Nanobody substitutions against a DUF192 domain-containing protein

The target is a DUF192 domain-containing protein: MARWENGAGVLYGAEGGIPLEIAASYRARARGLLGRDGIDGALLLTPASGVHTFRMRFAIDVAYLSRDLTVLAVRTMRPGRLGLPRLRARHVLETEAGAMARWGVRPGLRLGVEVSG

The starting nanobody, numbered sequentially along its chain, is: QVQLVESGGGLVQAGGSLRLSCAASGFTISNYLMAWFRRAPGKEREFVAAIFVGGGDTYYADSVKGRFTISRDHAKNTVSLQMNSLRPEDTAVYYCAAFRAIEQSRYFDQELTYWGQGTRVTVSA

Co-folded model of the target and the binder:
């Protein structure tokens, strides 16, 4: 089974070609989007079953993804929240708030990732 | 065997108070983000309160801020939720949860998350 690594890529399956950051190490996943004021594309946390937004500076959209990158649920989270982890979630995708609706990221959609390198 | 057992639920009149307790066995709560969630009839579970590893920073849902207080007792390996000024909309099953958190980590792994069976709180008008 392939292991994920930190890096960059492109997210497919919704709107064509969304810039993607991949956080796969425990340190990268632990930091997430802390210290930032926004994100232009998406951040994939993998593996992960849930997230919190304590100490974040902006609201985000969170998609819970199954092992095969199928969207299980989408939630908007303001800073200072603890998300309900999902039993089947193996990845968490984060974007600016509102972006998942604009890009058509909804439950049942299967996403694809093309990694750089 | 890992277990979380909630207690302290019951029927209370609006404006009253209850104290929920969550006893952990099979692991030490000091390495976990401890939290309370609740589920009202016909609704999804929602976040109520959390107490972080290390320094013990606390966080609350807006709907309970100022009325509920989460605390922990490392010696007894328990987490508590003091609920004051209760309202009928606080009626729910309350669940204790433990999330393995490394420092101030933003993510959780499903394999290292534990849940209790819940304790029922009913707030009558």
């Amino acid at each position: 089974m392939a292991r994920w690594e930190n890096g960059a890529g492109v997210l497919y399956g919704a709107e064509g070609g969304i810039p993607l950051e991949i956080a796969a190490s425990y340190r990268a996943r632990a930091r997430g989007l802390l210290g930032r004021d926004g994100i232009d594309g998406a951040l994939l946390l993998t593996p992960a079953s849930g997230v919190h937004t304590f100490r974040m500076r902006f609201a985000i959209d969170v998609a819970y993804l199954s092992r095969d990158l199928t969207v299980l649920a989408v939630r908007t989270m303001r800073p200072g929240r603890l998300g309900l982890p999902r039993l089947r979630a193996r990845h968490v995708l984060e974007t600016e708030a509102g972006a998942m609706a604009r890009w058509g990221v909804r439950p049942g959609l299967r996403l694809g990732v093309e990694v750089s390198g | 065997q890992v277990q979380l057992v909630e207690s302290g639920g019951g029927l209370v009149q609006a404006g009253g108070s209850l104290r929920l307790s969550c006893a952990a066995s099979g692991f030490t709560i000091s390495n976990y983000l401890m939290a309370w969630f609740r589920r009202a009839p016909g609704k999804e579970r929602e976040f109520v309160a959390a107490i972080f590893v290390g320094g013990g920073d606390t966080y609350y849902a807006d709907s309970v801020k100022g009325r509920f207080t989460i605390s922990r007792d490392h010696a007894k390996n328990t987490v508590s939720l003091q609920m004051n000024s209760l309202r009928p909309e606080d009626t729910a099953v309350y669940y204790c949860a433990a999330f393995r958190a490394i420092e101030q980590s933003r993510y959780f792994d499903q394999e290292l998350t534990y849940w209790g069976q819940g304790t029922r709180v009913t707030v009558s008008a």

Every structure and binding outcome here is a computational estimate, and none has been measured.

Up, down or flat: how does A50Y/Y107R affect the nanobody's predicted binding? Down, by a long way. In the starting design, A50 in CDR2 touches target F54, and Y107 in CDR3 lies against target R29, A30 and A48. The new design cannot be placed reliably. Tyrosine might crowd target F54, or arginine might repel target R29, but the two effects cannot be separated.

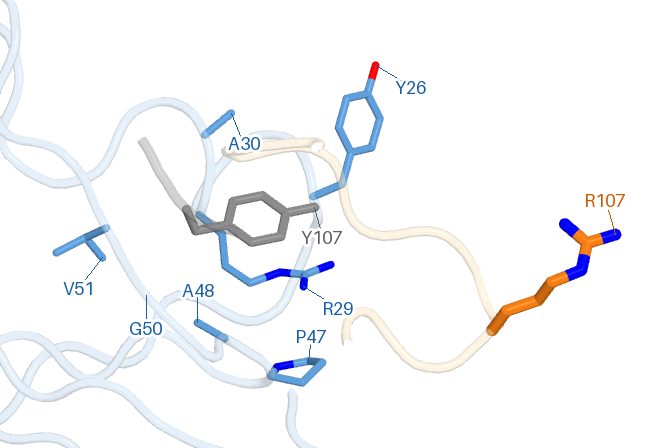
Y107R laid onto the starting pose near target R29, A30 and A48, with the old side chain gray, the new one orange and target residues blue. Throughout, dashed lines are the polar contacts of just the one model drawn; the text goes by what most predictions agree on, which may be fewer bonds.

Is R106L worth synthesizing if the goal is tighter binding? No, it is predicted to bind worse. R106 in CDR3 forms a salt bridge with target E94, hydrogen bonds to the target backbone at A30 and H52, and rests against target A30, R31, L34 and M56. The leucine design has no dependable pose, but leucine cannot supply that salt bridge, which is a likely cost.

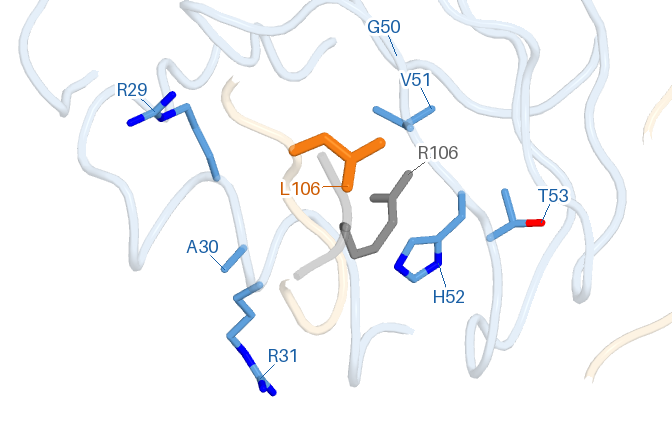
R106L laid onto the starting pose near target A30, R31 and H52.

What is the predicted effect of Y107D on binding? Negative. The CDR3 tyrosine covers target R29, A30 and A48, and where the aspartate design sits is uncertain. An acid may look attractive beside an arginine, but this patch seems to prefer a nonpolar surface.

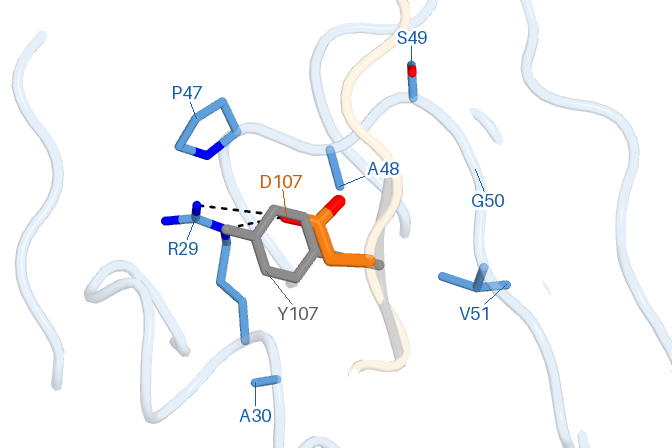
Y107D beside target R29, A30 and A48.

Should we consider D109L a downgrade? No, it is a predicted upgrade. The CDR3 aspartate only grazes target A48 and S49, whereas leucine settles against target P47 and A48. Proline and alanine offer a hydrophobic surface, which plausibly suits leucine better than a charged group. This design becomes the parent sequence, on which further substitutions are made.

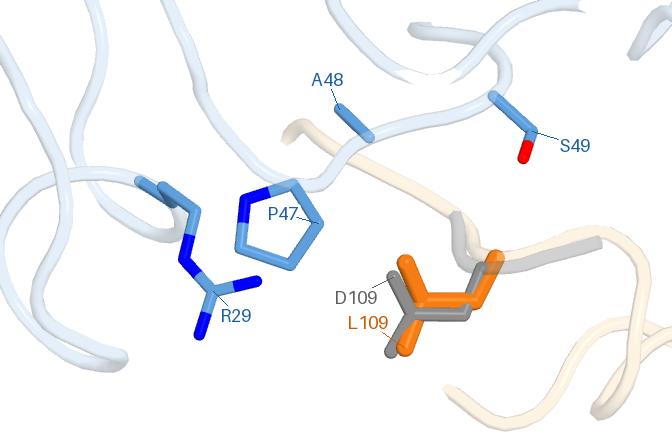
D109L beside target P47, A48 and S49.

Does D57Q move predicted binding up or down, or leave it flat? Flat. D57 in CDR2 forms a salt bridge with target R55, while glutamine finds no lasting contact. The bridge apparently contributes little, as is common for charge pairs that compete with water. The parent sequence stays as it is.

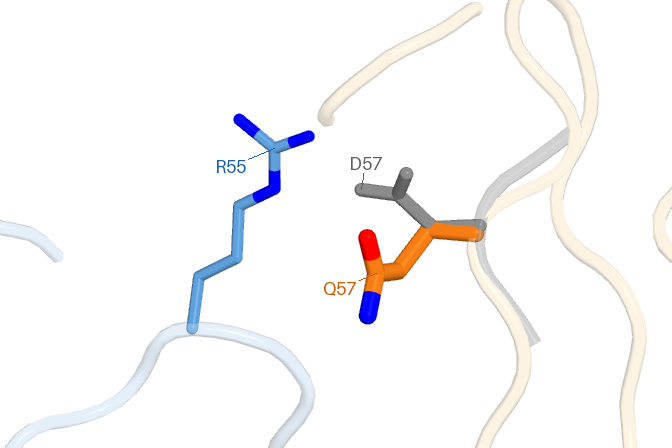
D57Q beside target R55.

Would L33Y/Y59V be worth making for tighter binding? No, it is expected to bind far worse. Position 33 in CDR1 shifts from target F54 to H52, while position 59 in CDR2 still touches F54. Binder F47 and A50 also lose target F54, and binder F52 loses target H52. Enlarging one side chain while shrinking another seems to disturb the fit around the target's phenylalanine.

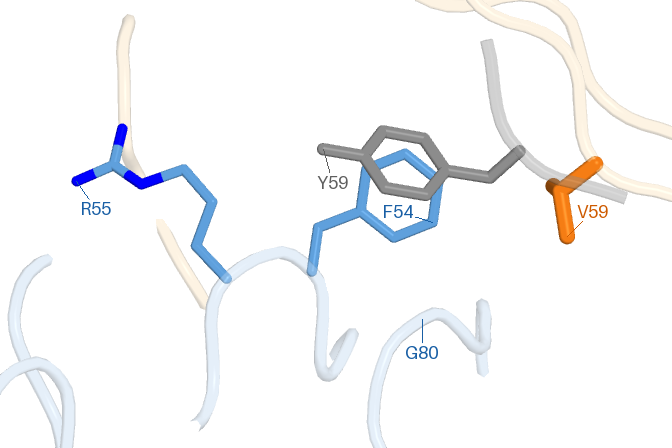
Y59V beside target F54, R55 and G80.

What does D57E/Q110T do to predicted binding? Positive. E57 retains the salt bridge with target R55. In CDR3, T110 keeps the backbone hydrogen bond to target S49 and extends its packing from target L87 to S49, P85 and R86 as well. A short, branched side chain may fit this loop more snugly, although neither substitution is tested alone. Both enter the parent sequence.

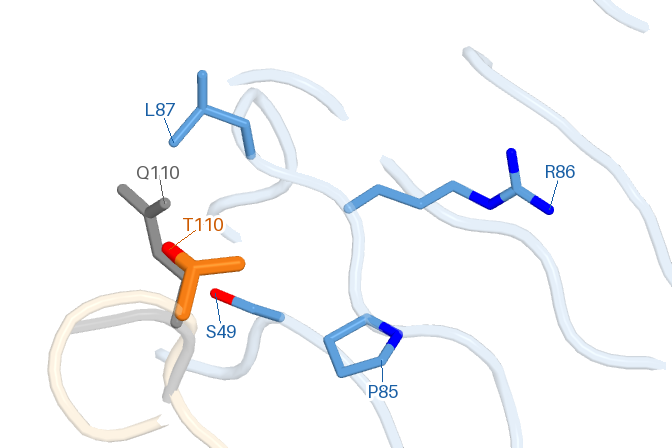
Q110T beside target S49, P85, R86 and L87.

Is F52Y/S105K/T110L a downgrade from the parent sequence? Yes, and the predicted drop is large. Y52 in CDR2 keeps target F54 but loses H52. In CDR3, K105 makes the same contacts as serine, with target A30 and H52, while L110 gives up packing against target S49 and R86. Binder I102 and R106 also lose packing against target Y26 and A30, respectively. All three replacements are larger, so together they may lift the loops out of position.

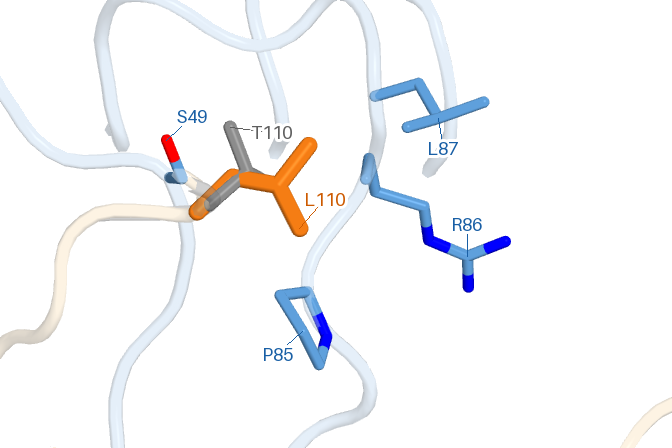
T110L beside target S49, P85, R86 and L87.

Up, down or flat: where does G55S/Y107V take predicted binding? Up. Position 55 in CDR2 has no persistent target contact before or after. V107 keeps target R29 and A48 and trades Y26 and A30 for L45. Binder L33 gains target L82, while framework F37 and E44 lose target G83 and L84, respectively. Valine against leucine is a plausible hydrophobic match, though an indirect contribution from serine remains possible. Both substitutions are carried forward.

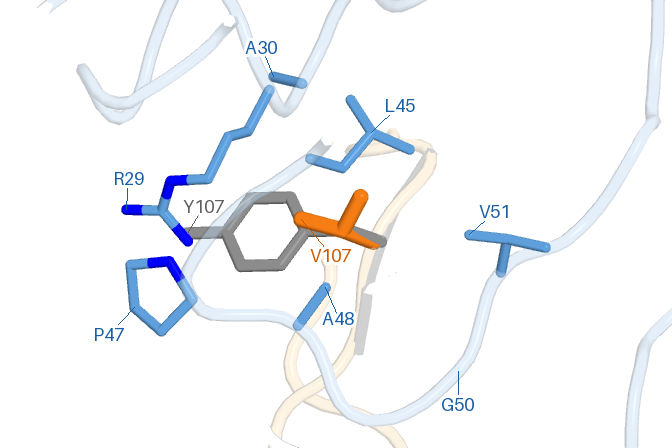
Y107V beside target R29, L45 and A48.

If we want tighter binding, should we synthesize L33N/F99M? No, the prediction is far worse. Binder L33 touches target F54 and L82, and asparagine holds neither. In CDR3, M99 keeps target L82 but loses P85, and binder A50 parts from target F54. The pair probably strips too much cover from this hydrophobic face.

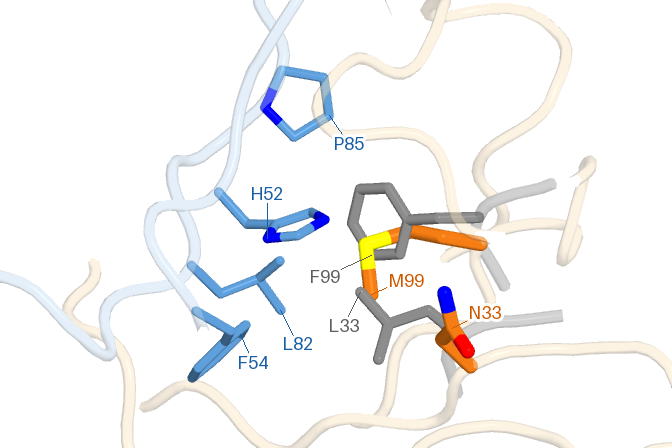
F99M and L33N near target F54, L82 and P85.

How does F108H/T110S affect computed binding? Neutral. H108 in CDR3 preserves the backbone hydrogen bonds with target S49 and G50 and the packing against G50, V51 and L82, losing H52. S110 reproduces threonine's contacts with target S49, R86 and L87, and framework F37 and W115 pick up target G83 and P85, respectively. The preserved hydrogen bonds may explain the tolerance. Neither substitution is kept.

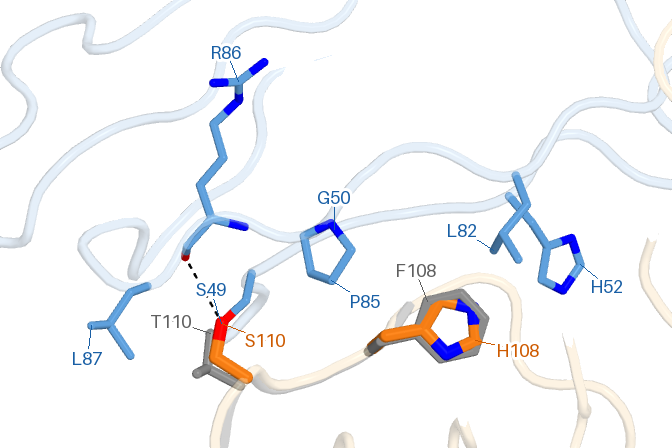
F108H and T110S near target S49, G50, L82 and L87.

Should L33Y/F108H count as a downgrade? Yes, a severe one by prediction. In the parent sequence, L33 meets target F54 and L82, and F108 lies along target G50, V51, H52 and L82. No trustworthy pose emerges for comparison. Histidine at 108 is tolerated in the previous design, and both designs with Y33 fare badly, so suspicion falls on the tyrosine without proving it responsible.

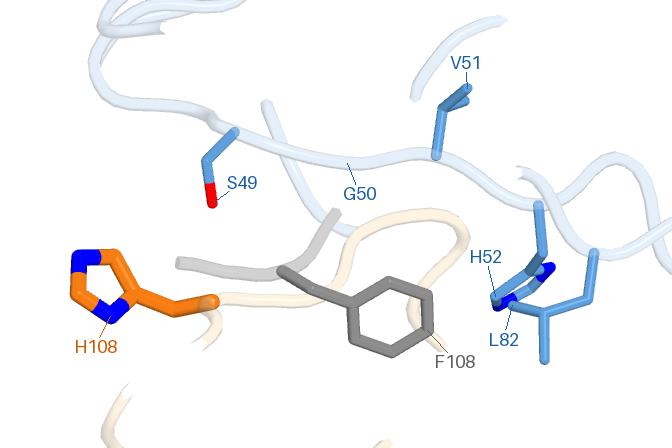
F108H beside target G50, V51, H52 and L82.

Is predicted binding up, down or flat with E57D/A101N/F108L? Up. D57 no longer holds target R55, and position 101 in CDR3 makes no stable contact in either form. L108 keeps the backbone pairing with target S49 and G50 and exchanges target H52 for P85. Binder T110 gains packing against target S49 and P85 while shedding side-chain hydrogen bonds to S49 and R86. Leucine may suit this nonpolar surface, but the gain belongs to the three substitutions together, and all join the parent sequence.

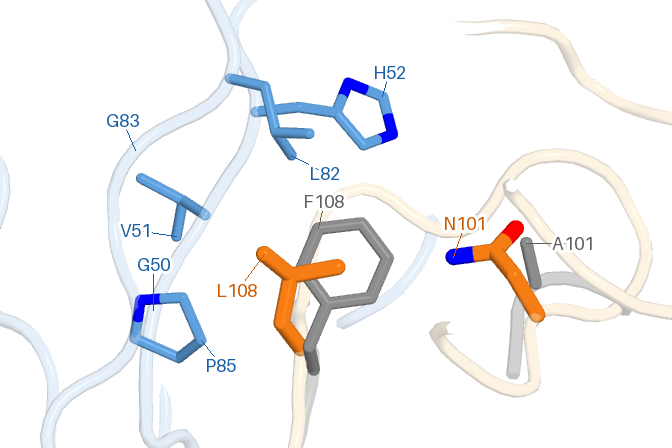
F108L and A101N with target G50, V51, L82 and P85.

Is F99I/S105I worth making in pursuit of affinity? No, it is modelled as binding worse. I99 retains target L82 but loses P85, while I105 adds target Y26 to serine's contacts. Meanwhile, binder F47 and A50 lose target F54, and binder F52 loses target H52. The extra contact on the target's helix apparently cannot repay the looser packing elsewhere.

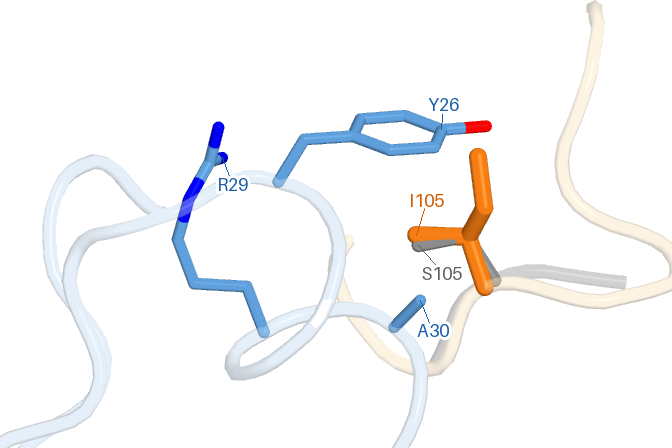
S105I beside target Y26, R29 and A30.

What verdict describes the predicted effect of Y59I/R106N? Negative, and strongly so. I59 keeps target F54 and adds G80. N106 still meets target H52, but it replaces the salt bridge to target E94 with a hydrogen bond and loses A30, R31, L34 and M56. Binder L33 and F47 also lose target F54, although D57 gains it. Asparagine is probably too short to stand in for arginine, but the substitution at 59 may share the blame.

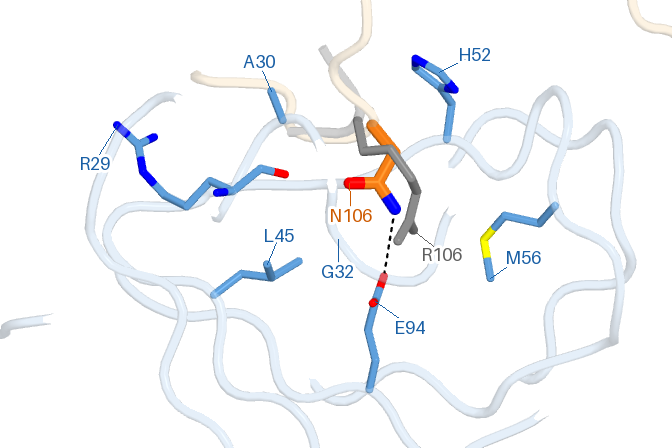
R106N beside target A30, H52, M56 and E94.

Would F99Y/R106H be a step down from the parent sequence? Yes, a predicted downgrade. Y99 keeps target L82 and P85. H106 preserves the backbone hydrogen bonds with target A30 and H52, but makes a hydrogen bond to target E94 in place of the salt bridge and no longer reaches R31, L34 or M56. Binder F47 and A50 again lose target F54. Despite new contacts with target G32 and V51, histidine seems to lack the length and steady charge this site favors, though it is not tested alone.

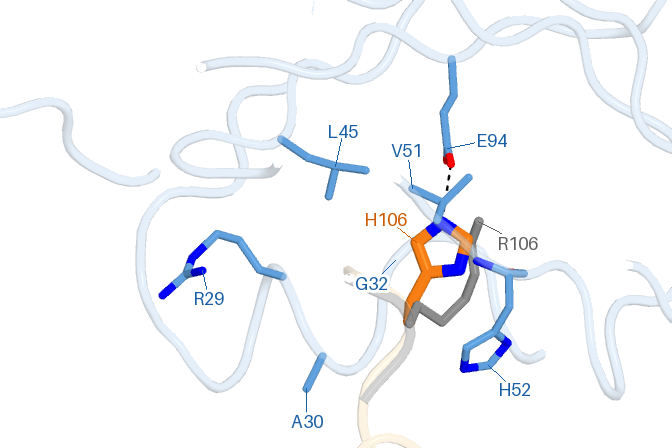
R106H beside target A30, G32, H52 and E94.

Up, down or flat: what is the prediction for I102D/V107Y/T110E? Down. In CDR3, D102 hydrogen bonds to target Y26 through its side chain, where isoleucine uses its backbone. Y107 regains target Y26 and A30 but loses L45, and E110 stops packing against target S49 and P85. Binder F52 and Q104 lose their hold on target H52, and R106 loses its packing against target A30. Added charge, added bulk or both may unsettle the loop.

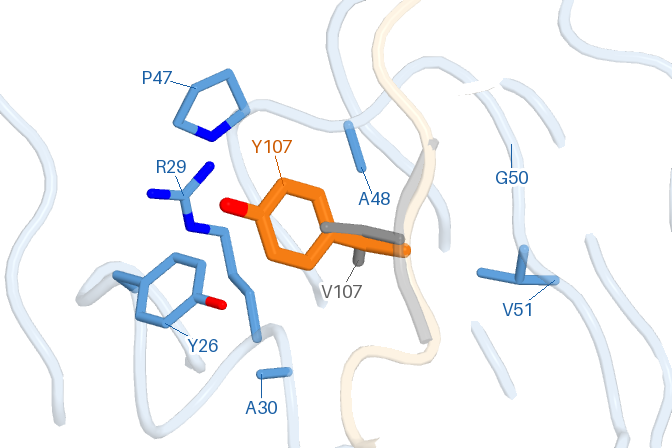
V107Y beside target Y26, R29, A30 and A48.

Does I102D/L108F/T110E merit synthesis as a tighter binder? No, weaker binding is predicted. D102 and E110 behave as in the previous design, and F108 trades target P85 for H52. Once more, binder Q104 loses its hydrogen bond to target H52 and R106 its packing against target A30. The repetition suggests that the shared acidic pair is unfavorable, without singling out either residue.

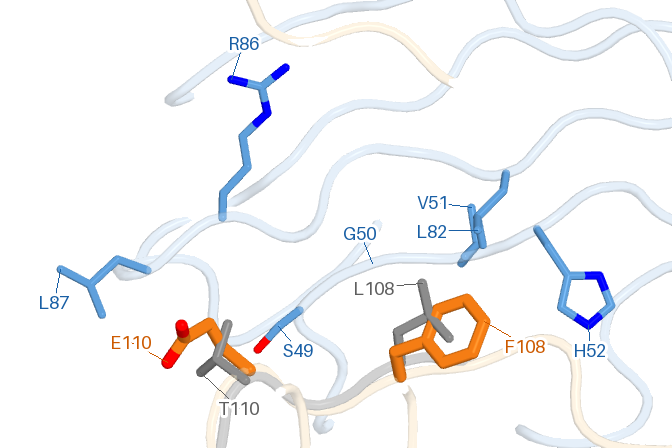
L108F and T110E near target S49, H52, L82 and L87.

The best design overall is the one produced by E57D/A101N/F108L. It differs from the start by G55S/A101N/Y107V/F108L/D109L/Q110T, with position 57 back at aspartate. Its interface is modelled with confidence, and it is predicted to bind far better than the start.

Its sequence is: QVQLVESGGGLVQAGGSLRLSCAASGFTISNYLMAWFRRAPGKEREFVAAIFVGSGDTYYADSVKGRFTISRDHAKNTVSLQMNSLRPEDTAVYYCAAFRNIEQSRVLLTELTYWGQGTRVTVSA

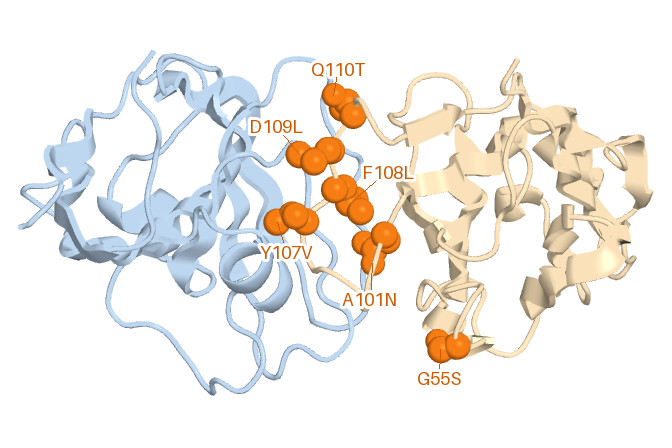
The whole final complex, with the target pale blue, the binder pale orange and side chains that differ from the start as orange spheres.

So what does this target want from a binder? The predictions favor a CDR3 whose backbone pairs with target A30, S49, G50 and H52, with arginine at binder position 106 reaching target E94. They favor aliphatic side chains immediately after it: valine at 107 against target L45, leucine at 108 against target V51, L82 and P85, and leucine at 109 against target P47 and A48. A small hydroxyl-bearing residue such as threonine suits 110. Among these substitutions, only leucine at 109 shows its benefit in isolation.

The predictions also favor an intact hydrophobic surround for target F54 and L82, built from binder L33, F47, A50, F52, Y59 and F99, with framework F37, R45 and W115 covering target L84. The salt bridge from binder position 57 looks dispensable, while those from binder E44 to target R75 and from binder D62 to target R78 and R81 are untested. The predictions argue against replacing R106 or putting a charge at 107. Less directly, since the evidence comes from combined substitutions, they discourage tyrosine or asparagine at 33, larger residues at 105, acids at both 102 and 110, and anything that loosens the packing around target F54.